The target was a PqqD family protein from Vallitalea, or possibly one domain of it.

Target sequence: MLITRKMGVIDRFEPEEEEYLLYDSNKNRIKILNKTGAYIWSLIPDNEFINVDDITNELNKKFDTQVGNEKIKEDAKLFVSDLIKGEVVVAREE

Starting nanobody binder, numbered sequentially along the chain: QVQLQESGGGLVQAGGSLRLSCAASERSLSIDAMGWFRQGPGKEREFAAAIRWDDDSTYYADSVKGRFTISRDNDKNTVYLQMNSLKPDDTAVYYCAADSGWWKPDLSDPDEVRYWGQGTQVTVSS

Predicted structure:
């Protein structure tokens, strides 16, 4: 599965909290990604598609001592699904 | 798959205390906070208390503030709800809840909850 940021989503990184504020102008609302979600969001470009497997690989590097690799793979799928439902990314098949 | 298991419910006299616990079956990046909702007879499920993973910030509904204390142990897979000065109006099924992990949680909204426990009954007699 390939993903990219949806056009029209505006973001702002908050360094003290390590969070992203996302603004969706279509829905006129702000959503806040927590520290983990903000990290994953930083991996997703706005001008090209990336493979979700690349996100899983980066999560394994960052969290492998806290959460098992099998669980990280499940969590990456859940996160991408949540971003699609939140209408902040678009997805296509490889 | 994360599963939540509650314990500690029961029958108690008004003014008494109970301690609820909830254990998550595993650690997950899909959990940012854990907490408790409750549903009294003929009422909607409502938020009671929550604690965040990151900074141990705690949140309470006004109806329980000062009487209930949420905490967690060092392994971060288990949360506790200490309920003091119990009233008959606290009678409810108490559900452990864990939110969806990536969005900064609004735990007052049950639609933000990713994982639910099966519930434990707390009955406060007058």
């Amino acid at each position: 599965m390939l993903i990219t940021r949806k056009m029209g989503v505006i973001d702002r990184f908050e360094p003290e909290e390590e969070e992203y504020l996302l603004y969706d102008s279509n829905k006129n609302r702000i959503k806040i990604l927590n520290k983990t979600g903000a990290y994953i969001w930083s991996l997703i470009p706005d001008n090209e598609f990336i493979n979700v497997d690349d996100i899983t690989n980066e999560l394994n590097k960052k969290f492998d001592t806290q959460v098992g690799n099998e669980k990280i793979k499940e969590d990456a799928k859940l996160f991408v699904s949540d971003l699609i439902k939140g209408e902040v990314v678009v997805a296509r098949e490889e | 798959q994360v599963q939540l298991q509650e314990s500690g419910g029961g029958l108690v006299q008004a003014g008494g205390s109970l301690r609820l616990s909830c254990a998550a079956s595993e650690r997950s990046l899909s959990i940012d906070a854990m907490g408790w909702f409750r549903q009294g007879p003929g009422k909607e499920r409502e938020f009671a208390a929550a604690i965040r993973w990151d900074d141990d910030s705690t949140y309470y509904a006004d109806s329980v503030k000062g009487r209930f204390t949420i905490s967690r142990d060092n392994d971060k897979n288990t949360v506790y709800l200490q309920m003091n000065s119990l009233k008959p109006d606290d009678t409810a099924v108490y559900y452990c809840a864990a939110d969806s992990g990536w969005w900064k949680p609004d735990l007052s909204d049950p639609d933000e909850v990713r994982y639910w426990g099966q519930g434990t009954q707390v009955t406060v007699s007058s």

All structures and binding effects described here were computed, and none was measured.

The first mutant, aspartate 32 to asparagine in the binder's CDR1, was predicted to engage the target about as strongly as the starting design, which remained the baseline. Asp32 had lain against the target's loop residue Asn34 and hydrogen-bonded to it, whereas the neutral amide only grazed it. Small gains elsewhere, between binder Arg27 and target Val67 and between binder Trp102 and target Gly37, may have offset the loss.

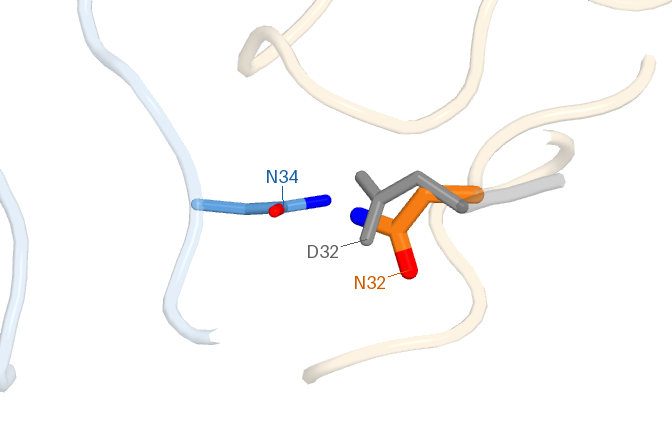
Aspartate 32 to asparagine is shown beside target Asn34, with the old side chain in gray, the new one in orange and the target's residues in blue. Dashes in these pictures mark polar contacts in a single prediction; the text follows the consensus of the predictions, so the two can differ.

Changing aspartate 32 to serine together with tryptophan 102 to histidine gave a mutant that underperformed the baseline in predicted binding. In CDR3, Trp102 had spread across the target's Thr36, Asp75, Leu78, Phe79 and Asp82, with hydrogen bonds to Asp82 and the Asn34 backbone. The mutant could not be placed reliably on the target, so its contacts offered no explanation, and neither mutation could be singled out.

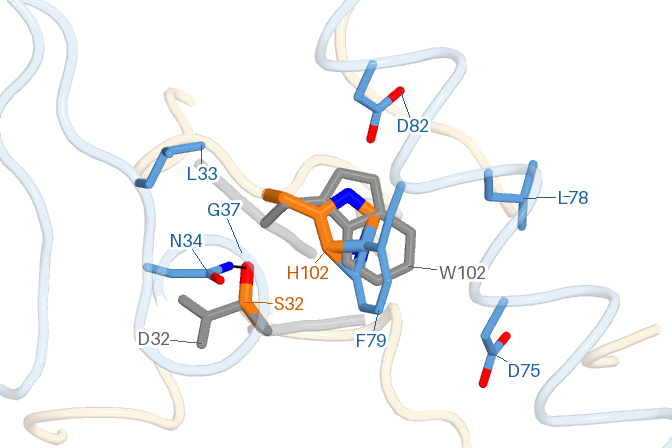
Tryptophan 102 to histidine and aspartate 32 to serine are shown with target Asn34, Asp75, Leu78, Phe79 and Asp82.

With serine 30 to alanine and tryptophan 102 to valine, predicted binding improved. Ser30 in CDR1 had only skirted the target's Asp75 and Leu78, but Ala30 rested on Phe79. Val102 kept the backbone bond to Asn34 and settled among Leu33, Gly37, Phe79, Asp82 and Leu83, suggesting that a compact nonpolar group suited this largely hydrophobic recess. The binder's Leu29 also reached Phe79 and its Trp103 bonded to the Asp82 backbone, although Asp32 lost its hydrogen bond. The two mutations, whose contributions could not be separated, both entered the baseline.

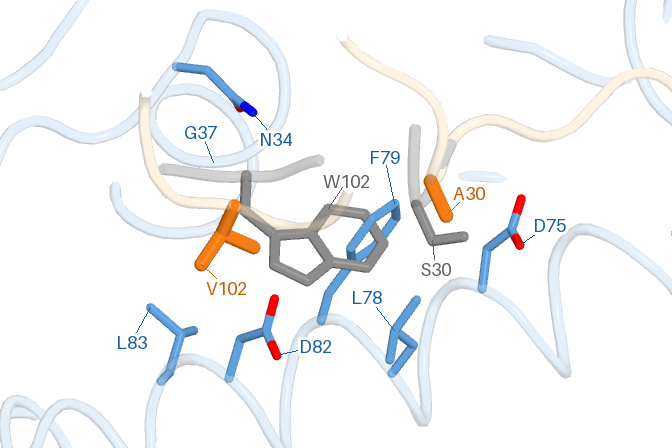
Tryptophan 102 to valine and serine 30 to alanine are shown with target Gly37, Asp75, Phe79, Asp82 and Leu83.

Next to this baseline, the tyrosine 115 to glutamine mutant was predicted to bind about equally well. The CDR3 tyrosine had only brushed the target's Leu78, and glutamine made no lasting contact, so the ring probably contributed little. Binder Trp103 gained a contact with target Asp82, but the mutation was not kept.

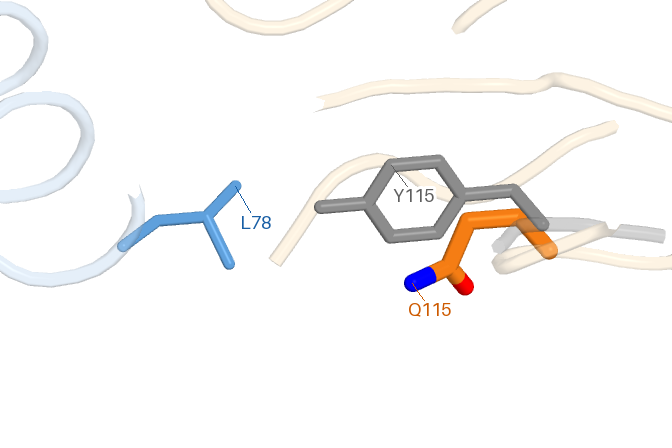
Tyrosine 115 to glutamine is shown near target Leu78.

Aspartate 32 to glutamine looked neutral in the predictions and was also left behind. The longer amide restored a hydrogen bond to the target's Asn34, and the backbones of binder Val102 and Trp103 gained bonds to the same residue. Together with the asparagine result, this suggested that position 32 needed neither its charge nor that hydrogen bond.

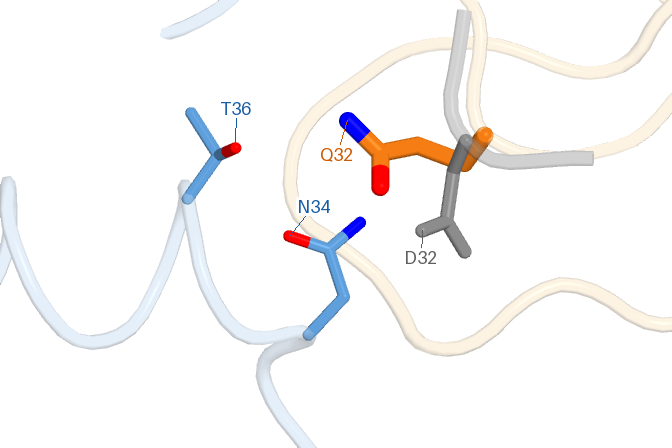
Aspartate 32 to glutamine is shown with target Asn34 and Thr36.

The leucine 29 to isoleucine mutant was predicted to engage the target more strongly than the baseline did, and replaced it. Both isomers at this CDR1 position lay against the target's Phe63, Val67, Asp75 and Phe79 and made a backbone hydrogen bond to Asp75. Binder Ala30 gained contact with Asp75, and Trp103 with Asp82, but the residue's own contacts did not explain the improvement.

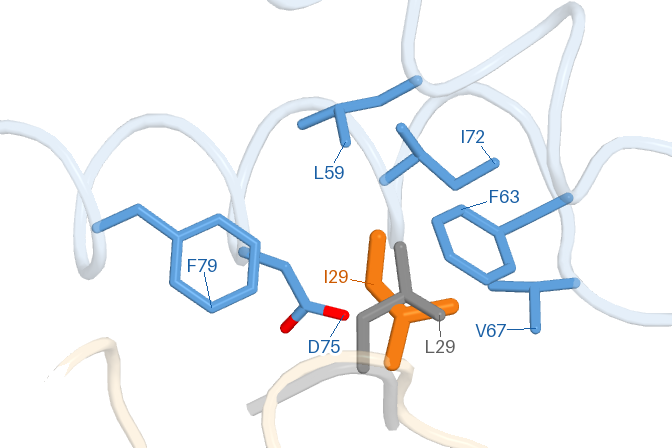
Leucine 29 to isoleucine is shown among target Phe63, Val67, Asp75 and Phe79.

Aspartate 99 to serine, in CDR3, outperformed the baseline in computed binding and was carried forward. Neither residue touched the target consistently, so direct contacts could not account for the result. Removing a negative charge may have altered the loop's conformation or eased its approach to an acidic stretch of the target.

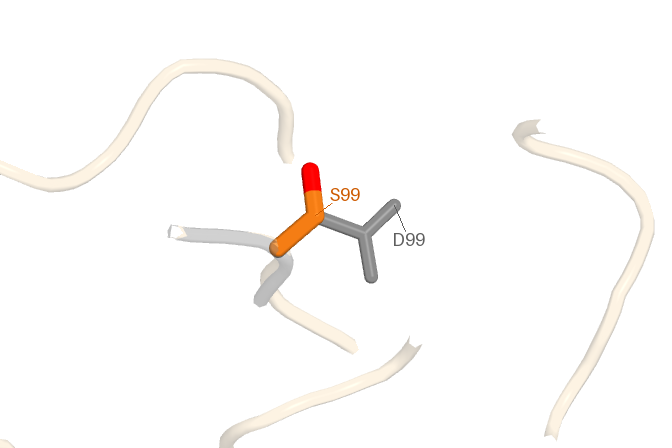
Aspartate 99 to serine is shown with no target residue close enough to be drawn.

For the adjacent mutation, serine 100 to alanine, predicted binding improved as well, and this mutant became the baseline. Both side chains made only glancing contact with the target's Leu78 and Asp82. Shedding a hydroxyl near the interface might have lowered the cost of displacing water, although the contacts themselves showed no cause.

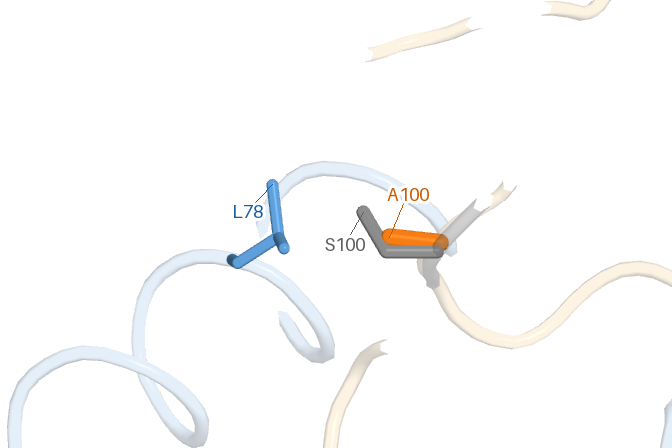
Serine 100 to alanine is shown near target Leu78.

Next to that baseline, the reversion of isoleucine 29 to leucine was predicted to bind about equally well. Isoleucine by then also reached the target's Leu59 and Ile72, and leucine reproduced all its contacts, while binder Ala30 picked up Leu78. The earlier advantage of isoleucine therefore seemed uncertain or dependent on the surrounding sequence. Ile29 was retained.

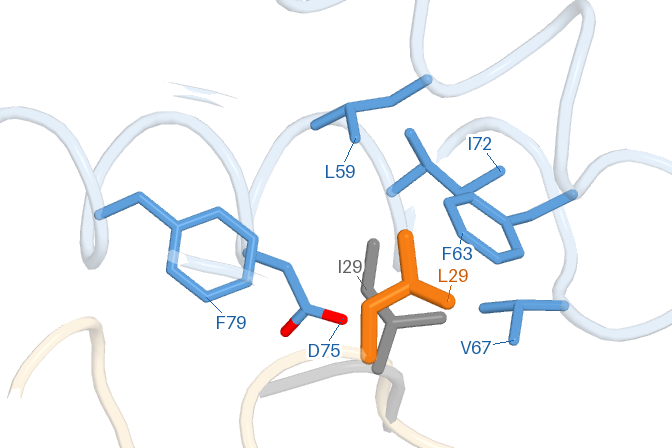
Isoleucine 29 to leucine is shown among target Leu59, Phe63, Val67, Ile72 and Phe79.

Tryptophan 103 to glutamate looked like a step backward in the predictions. The CDR3 indole had lain between the target's strand residues Leu22, Lys31, Ile32 and Leu33 on one side and Asp82, Leu83 and Val88 on the other, hydrogen-bonding to the Asp82 backbone. Glutamate kept only Lys31, with which it formed a salt bridge. That ion pair apparently could not replace the burial of a large ring, and the mutation was discarded.

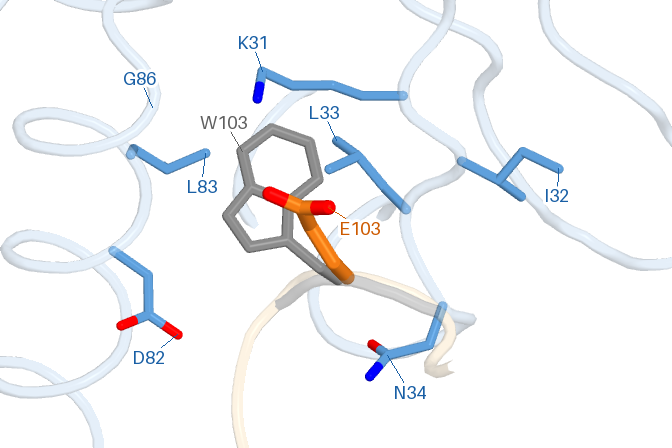
Tryptophan 103 to glutamate is shown with target Lys31, Ile32, Leu33, Asp82 and Leu83.

The isoleucine 29 to aspartate mutant was predicted to engage the target less strongly than the baseline did, and was likewise dropped. Aspartate preserved the backbone bond to the target's Asp75 and the contact with Phe63, but lost Leu59, Val67, Ile72 and Phe79. It also placed a negative charge near Asp75. Lost hydrophobic packing and charge repulsion probably both contributed, consistent with the tolerance of either leucine or isoleucine here.

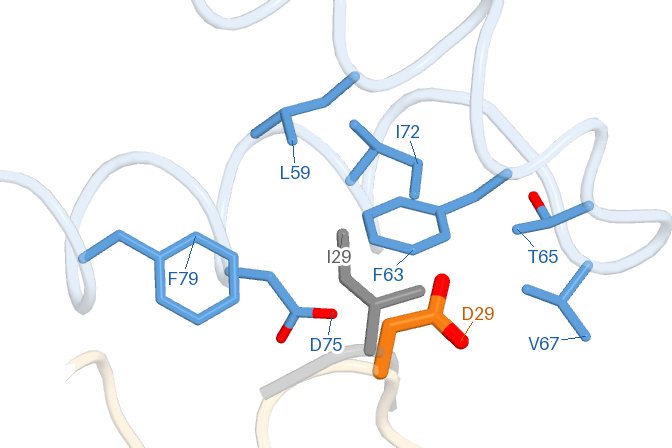
Isoleucine 29 to aspartate is shown with target Leu59, Phe63, Val67, Ile72, Asp75 and Phe79.

Arginine 27 to tyrosine roughly matched the baseline in predicted binding and was not adopted. The CDR1 arginine had hovered by the target's Gln66, Val67 and Lys71, whereas tyrosine rested directly on Val67. This contact at the rim of the interface was presumably too peripheral to matter.

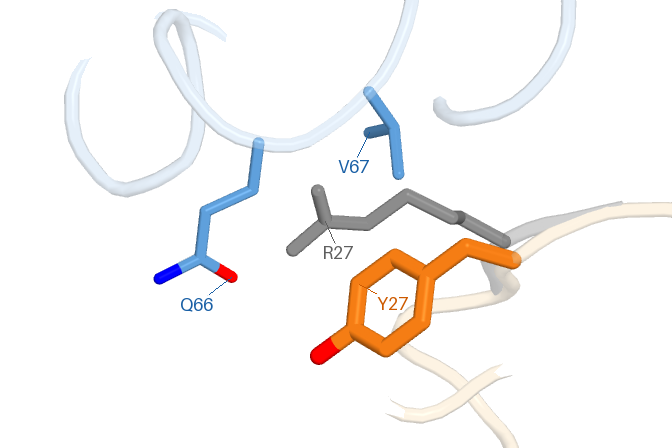
Arginine 27 to tyrosine is shown beside target Gln66 and Val67.

With leucine 107 to isoleucine, predicted binding held steady, and the baseline was unchanged. Neither isomer at this CDR3 position made a persistent contact with the target, so the conservative exchange probably left the interface undisturbed.

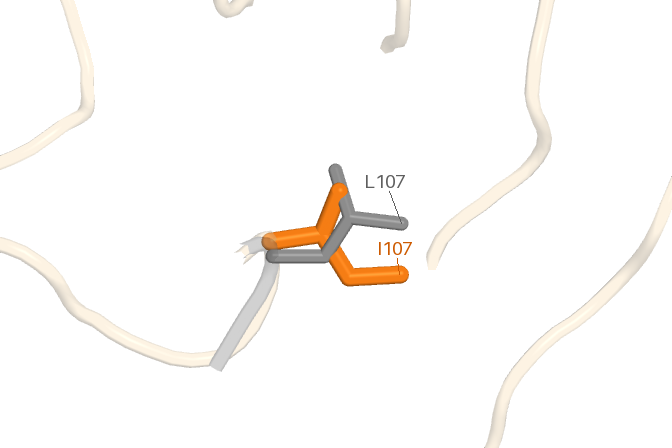
Leucine 107 to isoleucine is shown with no target residue within drawing range.

Next to the baseline, the glycine 101 to serine mutant was predicted to bind worse. Serine kept this CDR3 position's backbone hydrogen bond to the target's Asn34 and added a bond to Asp82, but binder Trp103 lost its packing against Asp82. A side chain here may have crowded the loop or disfavored a backbone shape that glycine adopts easily. Gly101 was kept.

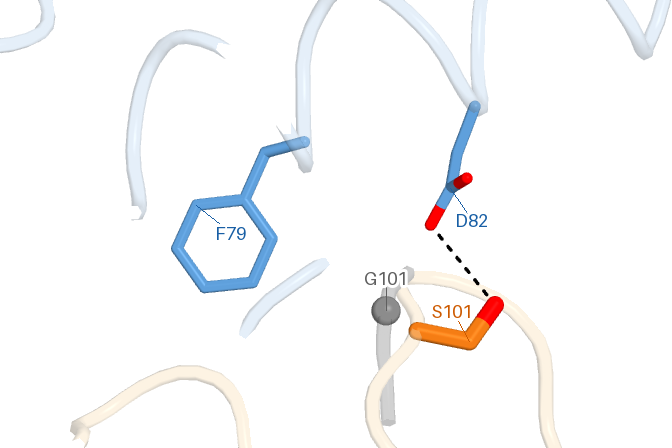
Glycine 101 to serine is shown with target Phe79 and Asp82.

Tryptophan 103 to glutamine also came out as a setback in the predictions and was not retained. Glutamine touched only the target's Lys31, giving up the rest of the indole's packing and its bond to the Asp82 backbone. Because the neutral amide lost ground as glutamate had, the missing ring was a likelier common cause than charge.

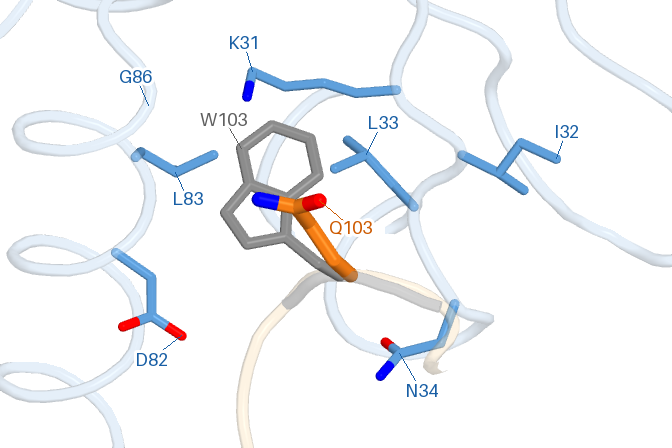
Tryptophan 103 to glutamine is shown with target Lys31, Ile32, Leu33, Asp82 and Leu83.

The mutant combining arginine 27 to asparagine with valine 102 to histidine was predicted to engage the target far less strongly than the baseline did, and was discarded. Asn27 rested on the target's Val67, and the binder's Gln1 gained a backbone bond to Glu74. His102 still met Leu33, Phe79, Asp82 and Leu83 and bonded to the Asn34 backbone, but lost valine's contact with Gly37 and its backbone bond to Asp82. Since position 27 had tolerated tyrosine, a polar ring in the hydrophobic recess was the more plausible cause, although histidine was never tested alone.

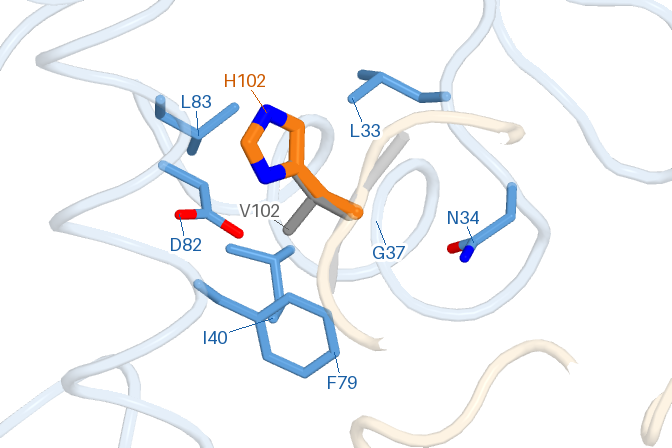
Valine 102 to histidine, made together with arginine 27 to asparagine, is shown with target Leu33, Asn34, Gly37, Phe79, Asp82 and Leu83.

Glutamate 26 to valine, in CDR1, performed on a par with the baseline in predicted binding and was not carried forward. Valine still lay against the target's Lys71, but gave up the salt bridge to it, along with an unfavorable proximity to Glu74. These effects may have cancelled. The salt bridge between binder Arg52 and target Glu19 also disappeared without evident cost.

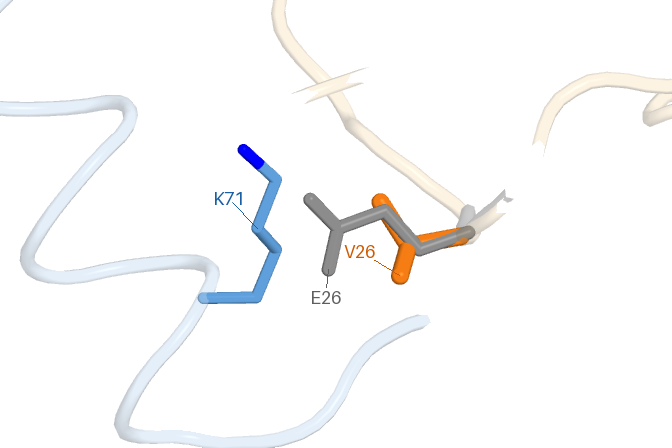
Glutamate 26 to valine is shown beside target Lys71.

The best design overall was thus the baseline established by serine 100 to alanine. It carried Ile29, Ala30, Ser99, Ala100 and Val102, had a confidently modelled interface, and was predicted to bind far better than the starting nanobody.

Final binder sequence: QVQLQESGGGLVQAGGSLRLSCAASERSIAIDAMGWFRQGPGKEREFAAAIRWDDDSTYYADSVKGRFTISRDNDKNTVYLQMNSLKPDDTAVYYCAASAGVWKPDLSDPDEVRYWGQGTQVTVSS

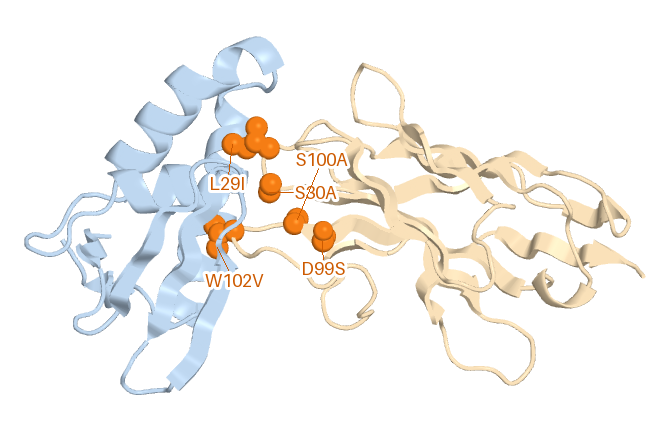
The final complex is shown with the target in pale blue, the binder in pale orange and the side chains that differ from the start as orange spheres.

Taken together, the predictions favored a binder anchored by nonpolar side chains at three positions. Position 29 called for leucine or isoleucine against the target's Leu59, Phe63, Val67, Ile72 and Phe79. Position 103 called for tryptophan between the target's strands and Leu83. Position 102 did best with a compact valine near Gly37 and Phe79, introduced together with Ala30. Behind these anchors, the predictions preferred the small, uncharged run of Ser99, Ala100 and Gly101.

Backbone hydrogen bonds to the target's Ile32, Asn34 and Asp75 supported this arrangement, as did salt bridges from binder Lys104 to Glu19 and from Arg114 to Asp82, though those two binder residues were never varied. Binder positions 26, 27, 32, 107 and 115 accepted their single substitutions with little effect. The predictions argued against aspartate at 29, glutamate or glutamine at 103, serine at 101 and probably histidine at 102, and a new salt bridge or hydrogen bond did not make up for lost packing at the core.